# Antibody substitutions against a Sphingomonadaceae lipoyl-binding domain

The target is a lipoyl-binding domain-containing protein from Sphingomonadaceae.

Target sequence: MSSTEIRVPDGIADEETEIVVANWLVDEGDHVDADDVVCELMVTKVTFEVPAPASGVLQQRASVEDIVAVGDLLGVIVAE

Starting antibody Fv, numbered sequentially along each chain: VH: EVQLVESGGGLVKPGGSLKLSCTASGFTFSEEFMSWVRQTPEKRLEWVAFILAKGLRQYYPDTVKGRFTISRDNAENTLYLQMSSLKSEDTAIYYCARDPGSYLDYWGLGTTLTVSS VL: DIQMTQSPSSLSASLGGRVTITCKASQDISDELAWYQHKPGKGPRLLIHYASRLQPGIPSRFSGSGSGRDYSFSISNLEPEDVATYYCLQNEDQYSFGAGTKLELK

Here is the predicted structure of the unmutated complex.
């Protein structure tokens, strides 16, 4: 089974700005297609949508309201 | 229907404190981000506070940072704004508003704070 | 940080007419712009978000357009209930409102 990591994208905040996990739009264990928005991040009250990098089953690894940094693991897509 | 009802406004002297409340109904309050926005006597609208759904993070503009505290009680469907060190420029109508991400979709009727000697 | 310059500050127009209000942002806001109607004694009412998307229940005679830094809001077929003050809101970085446009009917 292959898996693809979902990580906090580069370029949405500078190093001094908090990134917050604002919402999961897909429940744990549900199927997603590539490019479906799965997660929203918030940077100083701006919401950035995070698309699924692949199709498969979502495993959430970060929780809503977690403070995260660029490159941190948000979740994993497991191929069906 | 979505309803937001603010209360707790009044007349306060400079340097004083006041706590505003906003009671929410018609939606799942604990799943929504919330803001306070004020309208000055000059009719300008100014955002003053934002809070995440679980209440763990709050954000403020520099004009009120350190003086205002937004909080929420999700069990009571109530949003709060604690204001201290009040200045005459804080005189405004204060609205609570629901924030589903990137815009404020429902607002209350407002409650008036007057800061005057 | 983002300043919104809203024009004009006031307008007078005839029933059945058309008006246009503009907001210019101090930097690119990527369509992160909303338009509000505000009447005395009531809370502001959201009309349009993402520059051009009408909220459910808002008549199609309200419209919004623009991109980058330059945004416009129009009302066609003006009706008496359109007498209000109108504001834009940017949400690219925190929230900033335009100064408002007071609309009156002749």
């Amino acid at each position: 089974m292959s898996s693809t990591e979902i990580r906090v994208p580069d370029g949405i905040a500078d190093e001094e700005t908090e990134i917050v996990v604002a919402n999961w739009l897909v429940d744990e264990g549900d199927h997603v297609d590539a490019d479906d928005v799965v997660c929203e991040l918030m940077v100083t009250k701006v919401t950035f949508e995070v698309p699924a990098p692949a199709s498969g089953v979502l495993q959430q690894r970060a929780s809503v309201e977690d403070i995260v940094a660029v490159g941190d693991l948000l979740g994993v897509i497991v191929a069906e | 229907e979505v309803q937001l009802v603010e209360s707790g406004g009044g007349l306060v002297k400079p340097g004083g404190s006041l706590k505003l409340s906003c009671t929410a109904s018609g939606f799942t309050f604990s799943e929504e981000f919330m803001s306070w926005v004020r309208q000055t006597p000059e009719k300008r609208l100014e955002w003053v506070a934002f809070i995440l759904a679980k209440g763990l993070r709050q954000y403020y503009p520099d004009t009120v940072k350190g003086r205002f505290t937004i909080s929420r009680d999700n069990a009571e469907n109530t949003l709060y704004l604690q204001m201290s060190s009040l200045k005459s420029e804080d005189t405004a109508i204060y609205y609570c508003a629901r924030d589903p991400g990137s815009y404020l979709d429902y607002w209350g009727l407002g409650t008036t704070l007057t800061v005057s000697s | 940080d983002i300043q919104m310059t809203q024009s004009p500050s006031s307008l007078s127009a005839s029933l059945g007419g058309r008006v246009t209000i503009t907001c210019k942002a101090s930097q690119d806001i990527s369509d992160e712009l909303a338009w509000y109607q505000h009447k005395p004694g009531k809370g502001p009412r959201l009309l349009i978000h993402y520059a051009s998307r009408l909220q459910p229940g808002i008549p199609s005679r309200f419209s919004g357009s623009g991109s980058g830094r330059d945004y416009s809001f129009s009302i066609s077929n003006l009706e008496p209930e359109d007498v209000a003050t109108y504001y834009c809101l940017q949400n690219e970085d925190q929230y900033s409102f335009g100064a408002g446009t007071k609309l009156e009917l002749k």

Every structure and outcome here comes from computation, so better and worse refer to predictions about the interface and never to measured affinities.

## Trial 1: VH Leu52 to Tyr

VH Leu52, in CDR-H2, rests against Met42 and Glu65 of the target. Replacing it with Tyr sharply decreases predicted affinity, and the starting design remains the parent sequence. The variant cannot be placed on the target with confidence, so there are no new contacts to read. A rigid phenol ring may simply be too large for the space that leucine fills.

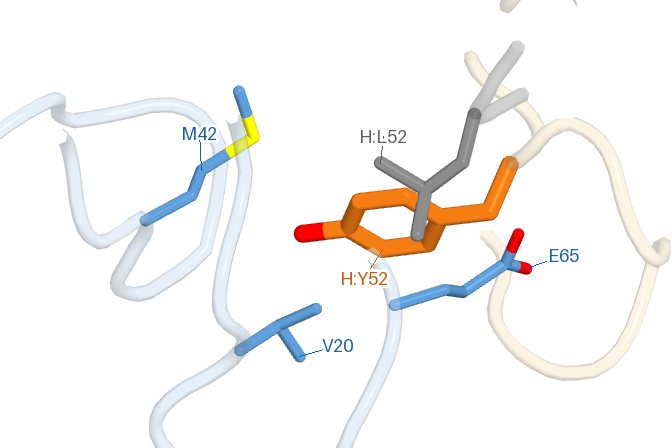
VH Leu52 to Tyr beside target Val20, Met42 and Glu65, with the old side chain gray, the new one orange and the target's residues blue. Only one of the repeated predictions is pictured each time, with dashes for its possible hydrogen bonds; the text counts only contacts that most of the models share.

## Trial 2: VH Ala53 to Ile

Next along the loop, VH Ala53 uses only its backbone, hydrogen bonding to target Glu65. Ile here is expected to help, and the variant becomes the parent sequence.

The backbone bond survives, and the longer side chain reaches target Val64. VH Lys54 also settles against Val64, while VH Arg57 gains a hydrogen bond to the Glu65 backbone. The likely benefit is extra nonpolar surface at the interface, along with a better seated loop.

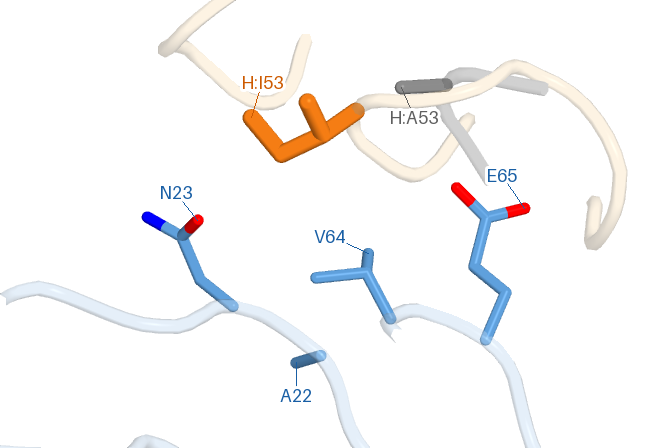
VH Ala53 to Ile, with target Ala22, Asn23, Val64 and Glu65.

## Trial 3: VH Arg57 to Leu, Tyr59 to Val and Ser102 to Tyr

VH Arg57 lies across target Val20, Glu65 and Ile67 and hydrogen bonds to Glu65. VH Tyr59 covers target Met42 and Thr44, and VH Ser102, in CDR-H3, just grazes Thr47. Changing them to Leu, Val and Tyr, respectively, is expected to hurt badly, and the set is dropped.

No reliable binding mode emerges. Shortening two contacting side chains while enlarging a third could leave both gaps and crowding, but the blame cannot be divided among them.

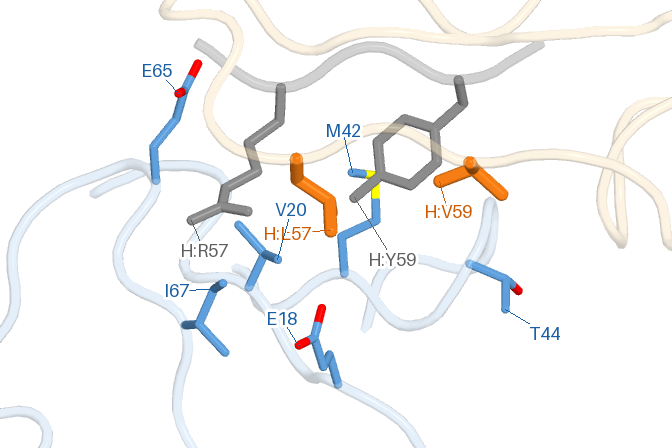
VH Arg57 to Leu and Tyr59 to Val, with target Glu18, Val20, Met42, Thr44, Glu65 and Ile67.

## Trial 4: VH Asp99 to Val

VH Asp99, in CDR-H3, forms a salt bridge with target Lys45. With Val in its place, predicted affinity decreases, so Asp stays.

Valine makes no lasting contact with the target. VL Tyr95 also loses its hydrogen bond to Lys45, and VH Tyr59 comes away from target Thr44. The carboxylate probably both compensates the lysine's charge and holds it in position for its other partners.

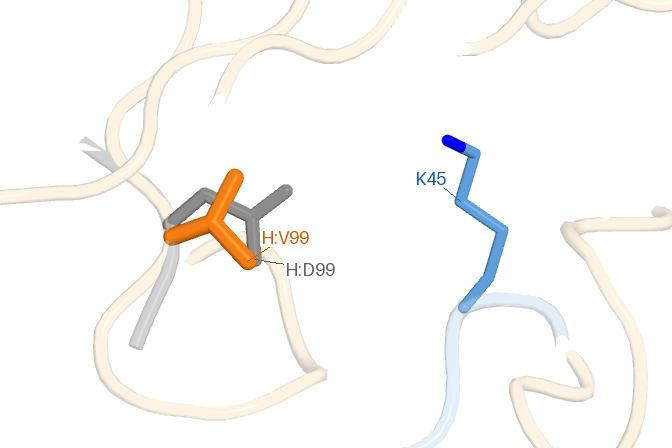
VH Asp99 to Val, with target Lys45.

## Trial 5: VH Leu56 to Ser

VH Leu56 leans on target Glu65 and hydrogen bonds to it through the backbone. A substitution to Ser is expected to hurt and is not kept.

Serine retains the backbone bond and adds one from its hydroxyl, but gives up the packing. Meanwhile, VH Arg57 lets go of Glu65 and forms a salt bridge with target Glu18. These new polar contacts apparently do not repay the loosened hold around Glu65.

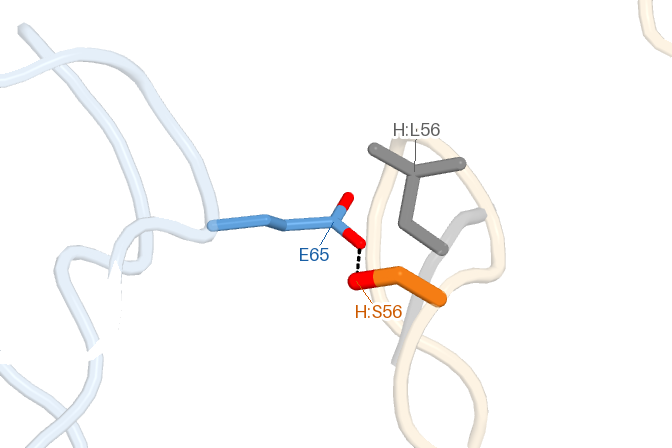
VH Leu56 to Ser, with target Glu65.

## Trial 6: VH Phe33 to Leu, Phe50 to Asp and Leu56 to Ile

VH Phe33, in CDR-H1, contacts target Ala22 and Met42, VH Phe50 lies against Met42 and Lys45, and VH Leu56 still sits on Glu65. When they become Leu, Asp and Ile, predicted affinity decreases steeply, and the parent sequence stands.

The modelled complex is too uncertain to inspect. Removing both rings from Met42 and putting a charge beside it is a plausible cause, although none of these substitutions is tested alone.

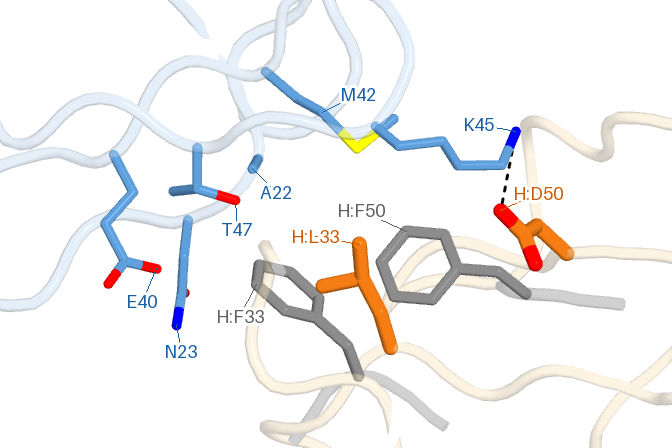
VH Phe33 to Leu and Phe50 to Asp, with target Ala22, Asn23, Glu40, Met42, Lys45 and Thr47.

## Trial 7: VH Arg57 to Phe

VH Arg57 spans target Val20, Glu65 and Ile67, bonding to Glu65 through both its backbone and its side chain. Predicted affinity increases with Phe, which is carried forward.

The ring covers the same residues and the backbone bond remains, so only the side-chain hydrogen bond is sacrificed. Val20 and Ile67 offer a hydrophobic patch, which probably suits an aromatic face better than a flexible, charged arginine.

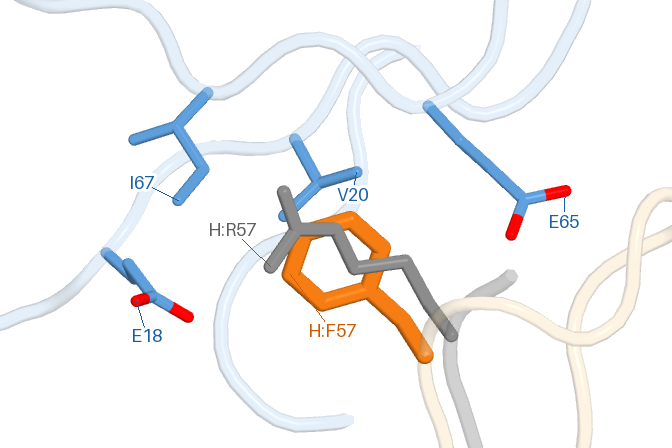
VH Arg57 to Phe, with target Glu18, Val20, Glu65 and Ile67.

## Trial 8: VH Leu52 to Arg

In the current parent sequence, VH Leu52 touches target Ala22, Met42 and Glu65. Arg is expected to hurt severely, and Leu is retained.

The prediction finds no convincing arrangement of the partners. Although Glu65 might seem to invite a positive charge, the site is otherwise largely nonpolar. Arginine, like tyrosine earlier, probably brings too much size and polarity.

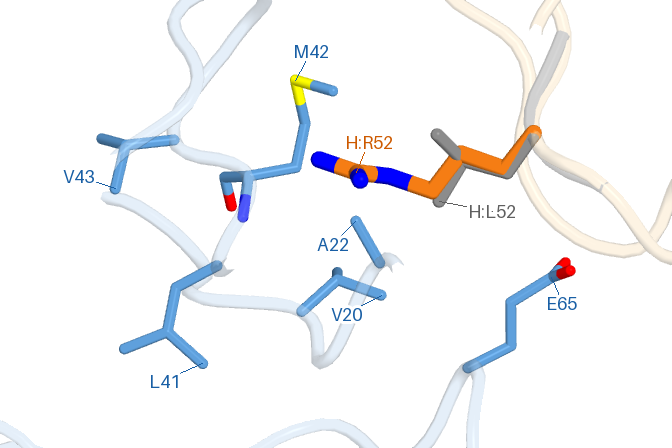
VH Leu52 to Arg overlaid on the parent's pose, with target Val20, Ala22, Leu41, Met42, Val43 and Glu65.

## Trial 9: VH Phe50 to Gly, VH Gly55 to Ser and VL Asn91 to Thr

VH Phe50 contacts target Met42 and Lys45, the VH Gly55 backbone bonds to Glu65, and VL Asn91, in CDR-L3, brushes Val46. Substituting Gly, Ser and Thr, in that order, brings a large decrease in predicted affinity, and all three are discarded.

Again the docking is unreliable. Deleting the Phe50 ring would be likely to leave a cavity, but Ser55 could also disturb the loop, and the trial does not separate these effects.

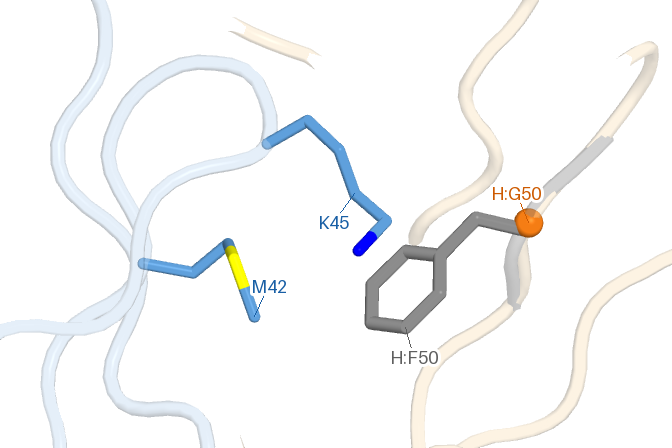
VH Phe50 to Gly superimposed on the parent's pose, with target Met42 and Lys45.

## Trial 10: VH Phe33 to Tyr

VH Phe33 now rests on target Ala22. Adding a hydroxyl to make Tyr is expected to help, and this becomes the parent sequence.

The residue keeps Ala22, extends to target Asn23 and hydrogen bonds to Glu40. The VH Gly101 backbone also picks up a bond to target Lys45. Tyrosine seems to suit this spot because it reaches a polar partner without giving up the ring's packing.

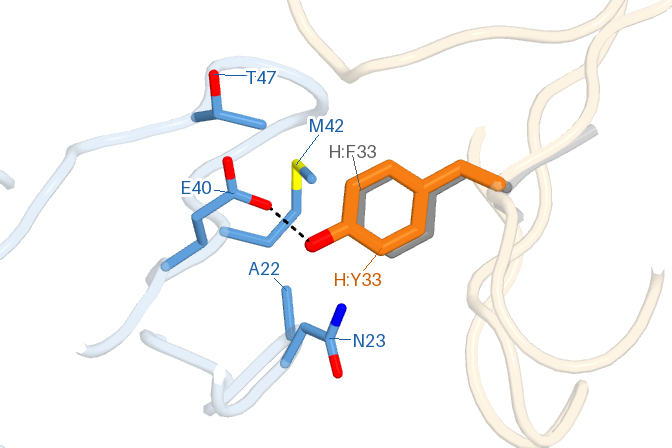
VH Phe33 to Tyr, with target Ala22, Asn23, Glu40, Met42 and Thr47.

## Trial 11: VH Gly55 to Tyr

VH Gly55 makes only glancing contact with target Glu65 at this stage. On changing it to Tyr, predicted affinity decreases greatly, so Gly stays.

There is no trustworthy complex to examine. Glycine allows tight turns and close approaches, and a bulky residue may distort CDR-H2 or collide with the target loop. Light contact evidently need not mean spare room.

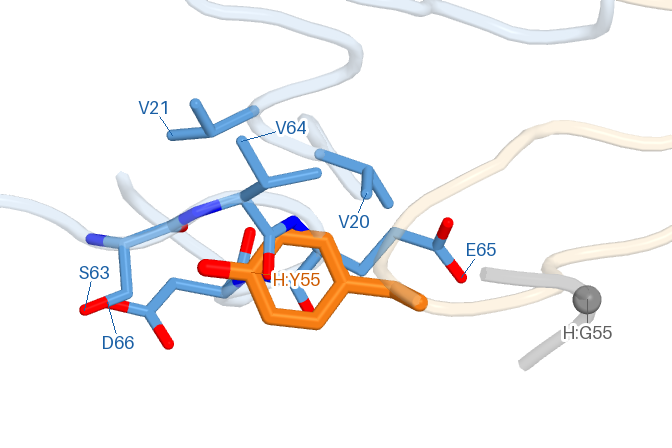
VH Gly55 to Tyr placed on the parent's pose, with target Val20, Val21, Ser63, Val64, Glu65 and Asp66.

## Trial 12: VH Lys54 to Leu, VH Pro100 to Thr and VL Glu92 to His

VH Lys54 lies against target Val64 and Glu65, with a backbone bond to the latter. VH Pro100 has no consistent contact, and VL Glu92 skims target Val46. Together, Leu54, Thr100 and His92 increase predicted affinity, and all three enter the parent sequence.

Leu54 preserves the lysine's contacts, Thr100 lightly meets target Glu40, and His92 remains marginal at Val46. The VH Gly101 backbone now bonds to target Thr47. Leucine may be a better neighbor for Val64, removing proline may let CDR-H3 adjust, and losing a carboxylate may suit this acidic target. The gain can only be credited to the group.

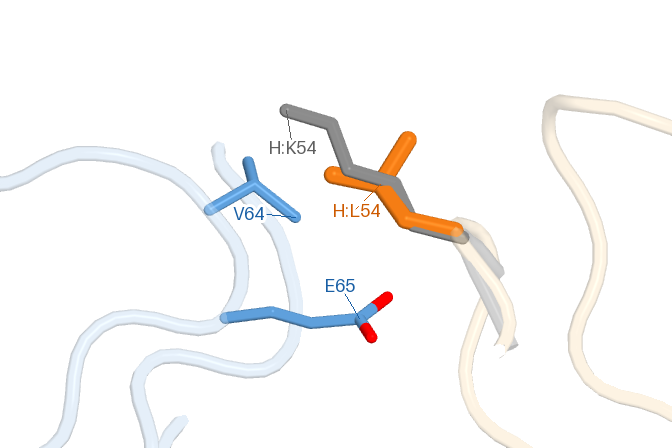
VH Lys54 to Leu, with target Val64 and Glu65.

## Trial 13: VH Tyr33 to Phe, Leu54 to Arg and Leu56 to Tyr

VH Tyr33 contacts target Ala22 and Asn23 and bonds to Glu40. VH Leu54 and Leu56 both engage target Glu65, and Leu54 also touches Val64. The combination of Phe33, Arg54 and Tyr56 is expected to hurt and is set aside.

Arg54 and Tyr56 reproduce the leucines' contacts, whereas Phe33 keeps only Ala22. Since this reverses the substitution in trial 10, the missing hydroxyl probably accounts for some of the loss, though the other two may contribute.

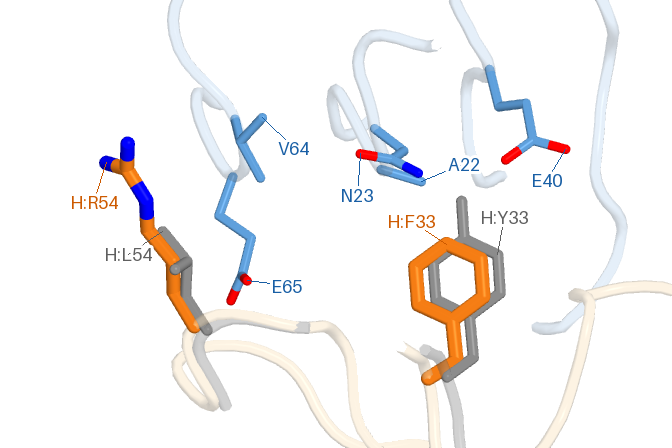
VH Tyr33 to Phe and Leu54 to Arg, with target Ala22, Asn23, Glu40, Val64 and Glu65.

## Trial 14: VH Gly101 to Gln

VH Gly101 hydrogen bonds to target Thr47 through its backbone. Gln decreases predicted affinity, leaving the parent sequence unchanged.

The new side chain contacts and bonds to Thr47 in place of the backbone bond, and VH Ile53 reaches target Asn23. However, VH Tyr33 loses Asn23, VH Leu52 loses target Val20, and VL Tyr95 no longer bonds to Lys45. Making room for glutamine seems to shift the wider interface at a net cost.

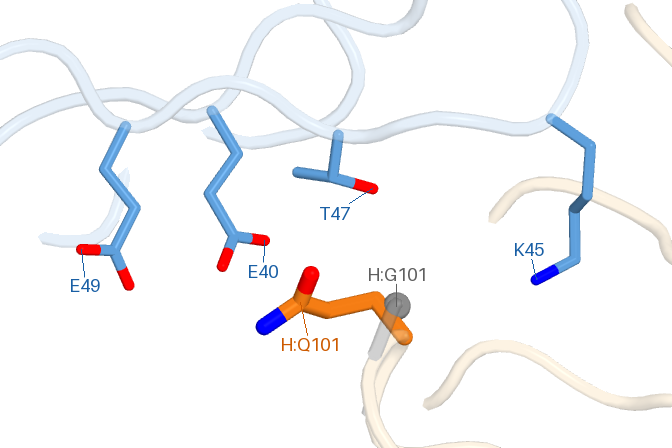
VH Gly101 to Gln, with target Glu40, Lys45, Thr47 and Glu49.

## Trial 15: VH Leu52 to Phe, Phe57 to Tyr and Thr100 to Asn

VH Leu52 nestles among target Val20, Ala22, Met42 and Glu65. VH Phe57 covers Val20, Glu65 and Ile67, and VH Thr100 is just within reach of Glu40. Introducing Phe52, Tyr57 and Asn100 is expected to hurt a great deal, and none is adopted.

Phe52 and Asn100 keep their predecessors' contacts, but Tyr57 leaves Val20. VH Tyr33 trades target Asn23 for Met42, VH Trp47 loses Lys45, and VH Tyr59 gains a bond to the Thr44 backbone. These modest shifts do not explain so large a drop. Crowding at position 52 would fit the earlier trials, but is not isolated here.

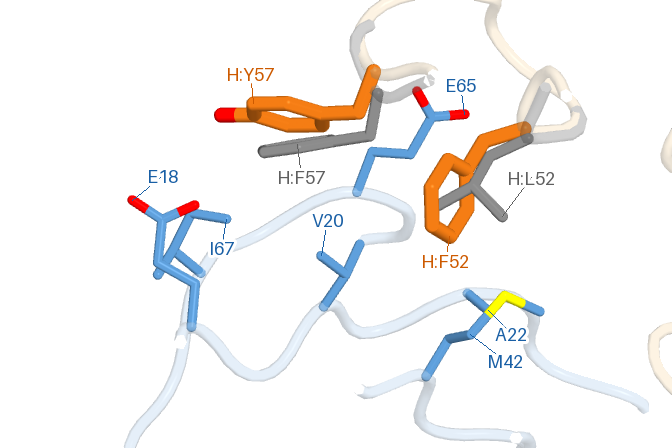
VH Leu52 to Phe and Phe57 to Tyr, with target Glu18, Val20, Ala22, Met42, Glu65 and Ile67.

## Trial 16: VH Ile53 to Leu

VH Ile53 touches target Val64 and makes a backbone bond to Glu65. Its isomer Leu leaves predicted affinity about the same, and Ile is kept.

Leucine holds the backbone bond but contacts target Asn23 instead of Val64. This suggests that aliphatic bulk matters more here than which neighbor it meets.

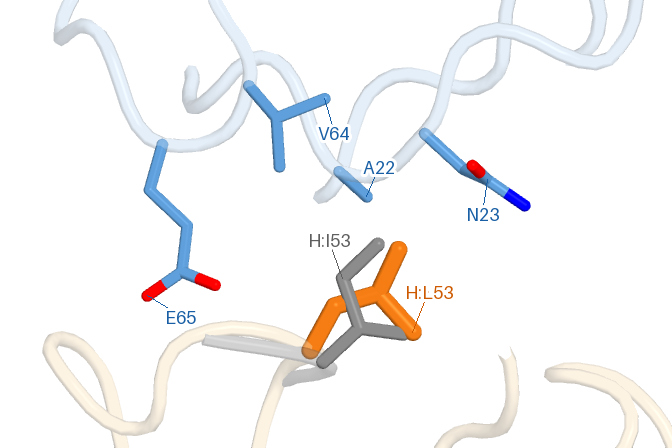
VH Ile53 to Leu, with target Ala22, Asn23, Val64 and Glu65.

## Trial 17: VH Glu32 to Asp

VH Glu32, in CDR-H1, has no persistent contact with the target. Shortening it to Asp is expected to make little difference, and the parent sequence keeps Glu. Aspartate also stays clear of the target and carries the same charge, which probably explains the indifference.

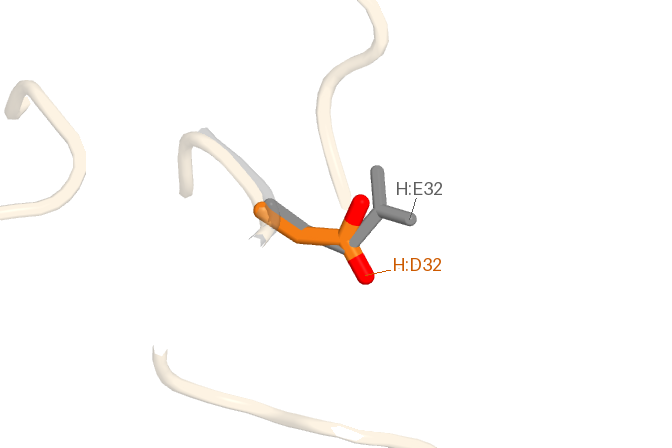
VH Glu32 to Asp, with no target residue near enough to be drawn.

## The final design

The best design is the one from trial 12. It carries VH Phe33 to Tyr, Ala53 to Ile, Lys54 to Leu, Arg57 to Phe and Pro100 to Thr, plus VL Glu92 to His. Its interface is confidently modelled, and its predicted affinity is far higher than at the start.

Final sequence: VH: EVQLVESGGGLVKPGGSLKLSCTASGFTFSEEYMSWVRQTPEKRLEWVAFILILGLFQYYPDTVKGRFTISRDNAENTLYLQMSSLKSEDTAIYYCARDTGSYLDYWGLGTTLTVSS VL: DIQMTQSPSSLSASLGGRVTITCKASQDISDELAWYQHKPGKGPRLLIHYASRLQPGIPSRFSGSGSGRDYSFSISNLEPEDVATYYCLQNHDQYSFGAGTKLELK

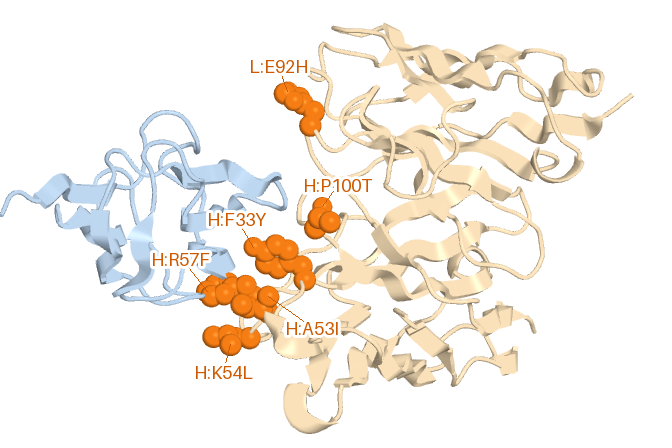
The whole final complex, with the target pale blue, the antibody pale orange and side chains that differ from the start as orange spheres.

## What this target wants from a binder

The predictions favor a CDR-H2 whose backbone, from VH 53 to 57, hydrogen bonds to target Glu65 while nonpolar side chains cover the surrounding surface. That means Leu at VH 52 against target Val20, Ala22 and Met42, Ile or Leu at VH 53, Leu at VH 56, and Phe at VH 57 over Val20 and Ile67. Leu fits at VH 54, though its own contribution is unresolved.

Target Lys45 is best met by the charge of VH Asp99 and the aromatic rings of VH Trp47, Phe50 and Tyr59 and VL Tyr95, with Phe50 and Tyr59 also covering Met42. Tyr is favored at VH 33, where it combines packing with a hydrogen bond to target Glu40.

The predictions argue against larger residues at VH 52, bulk in place of VH Gly55 or Gly101, and loss of the VH 99 carboxylate. Combinations that remove the VH Phe50 or Tyr59 ring also fare poorly. An added hydrogen bond is favored when it preserves the existing packing, as with VH Tyr33, and disfavored when it displaces other contacts, as with VH Ser56 and Gln101.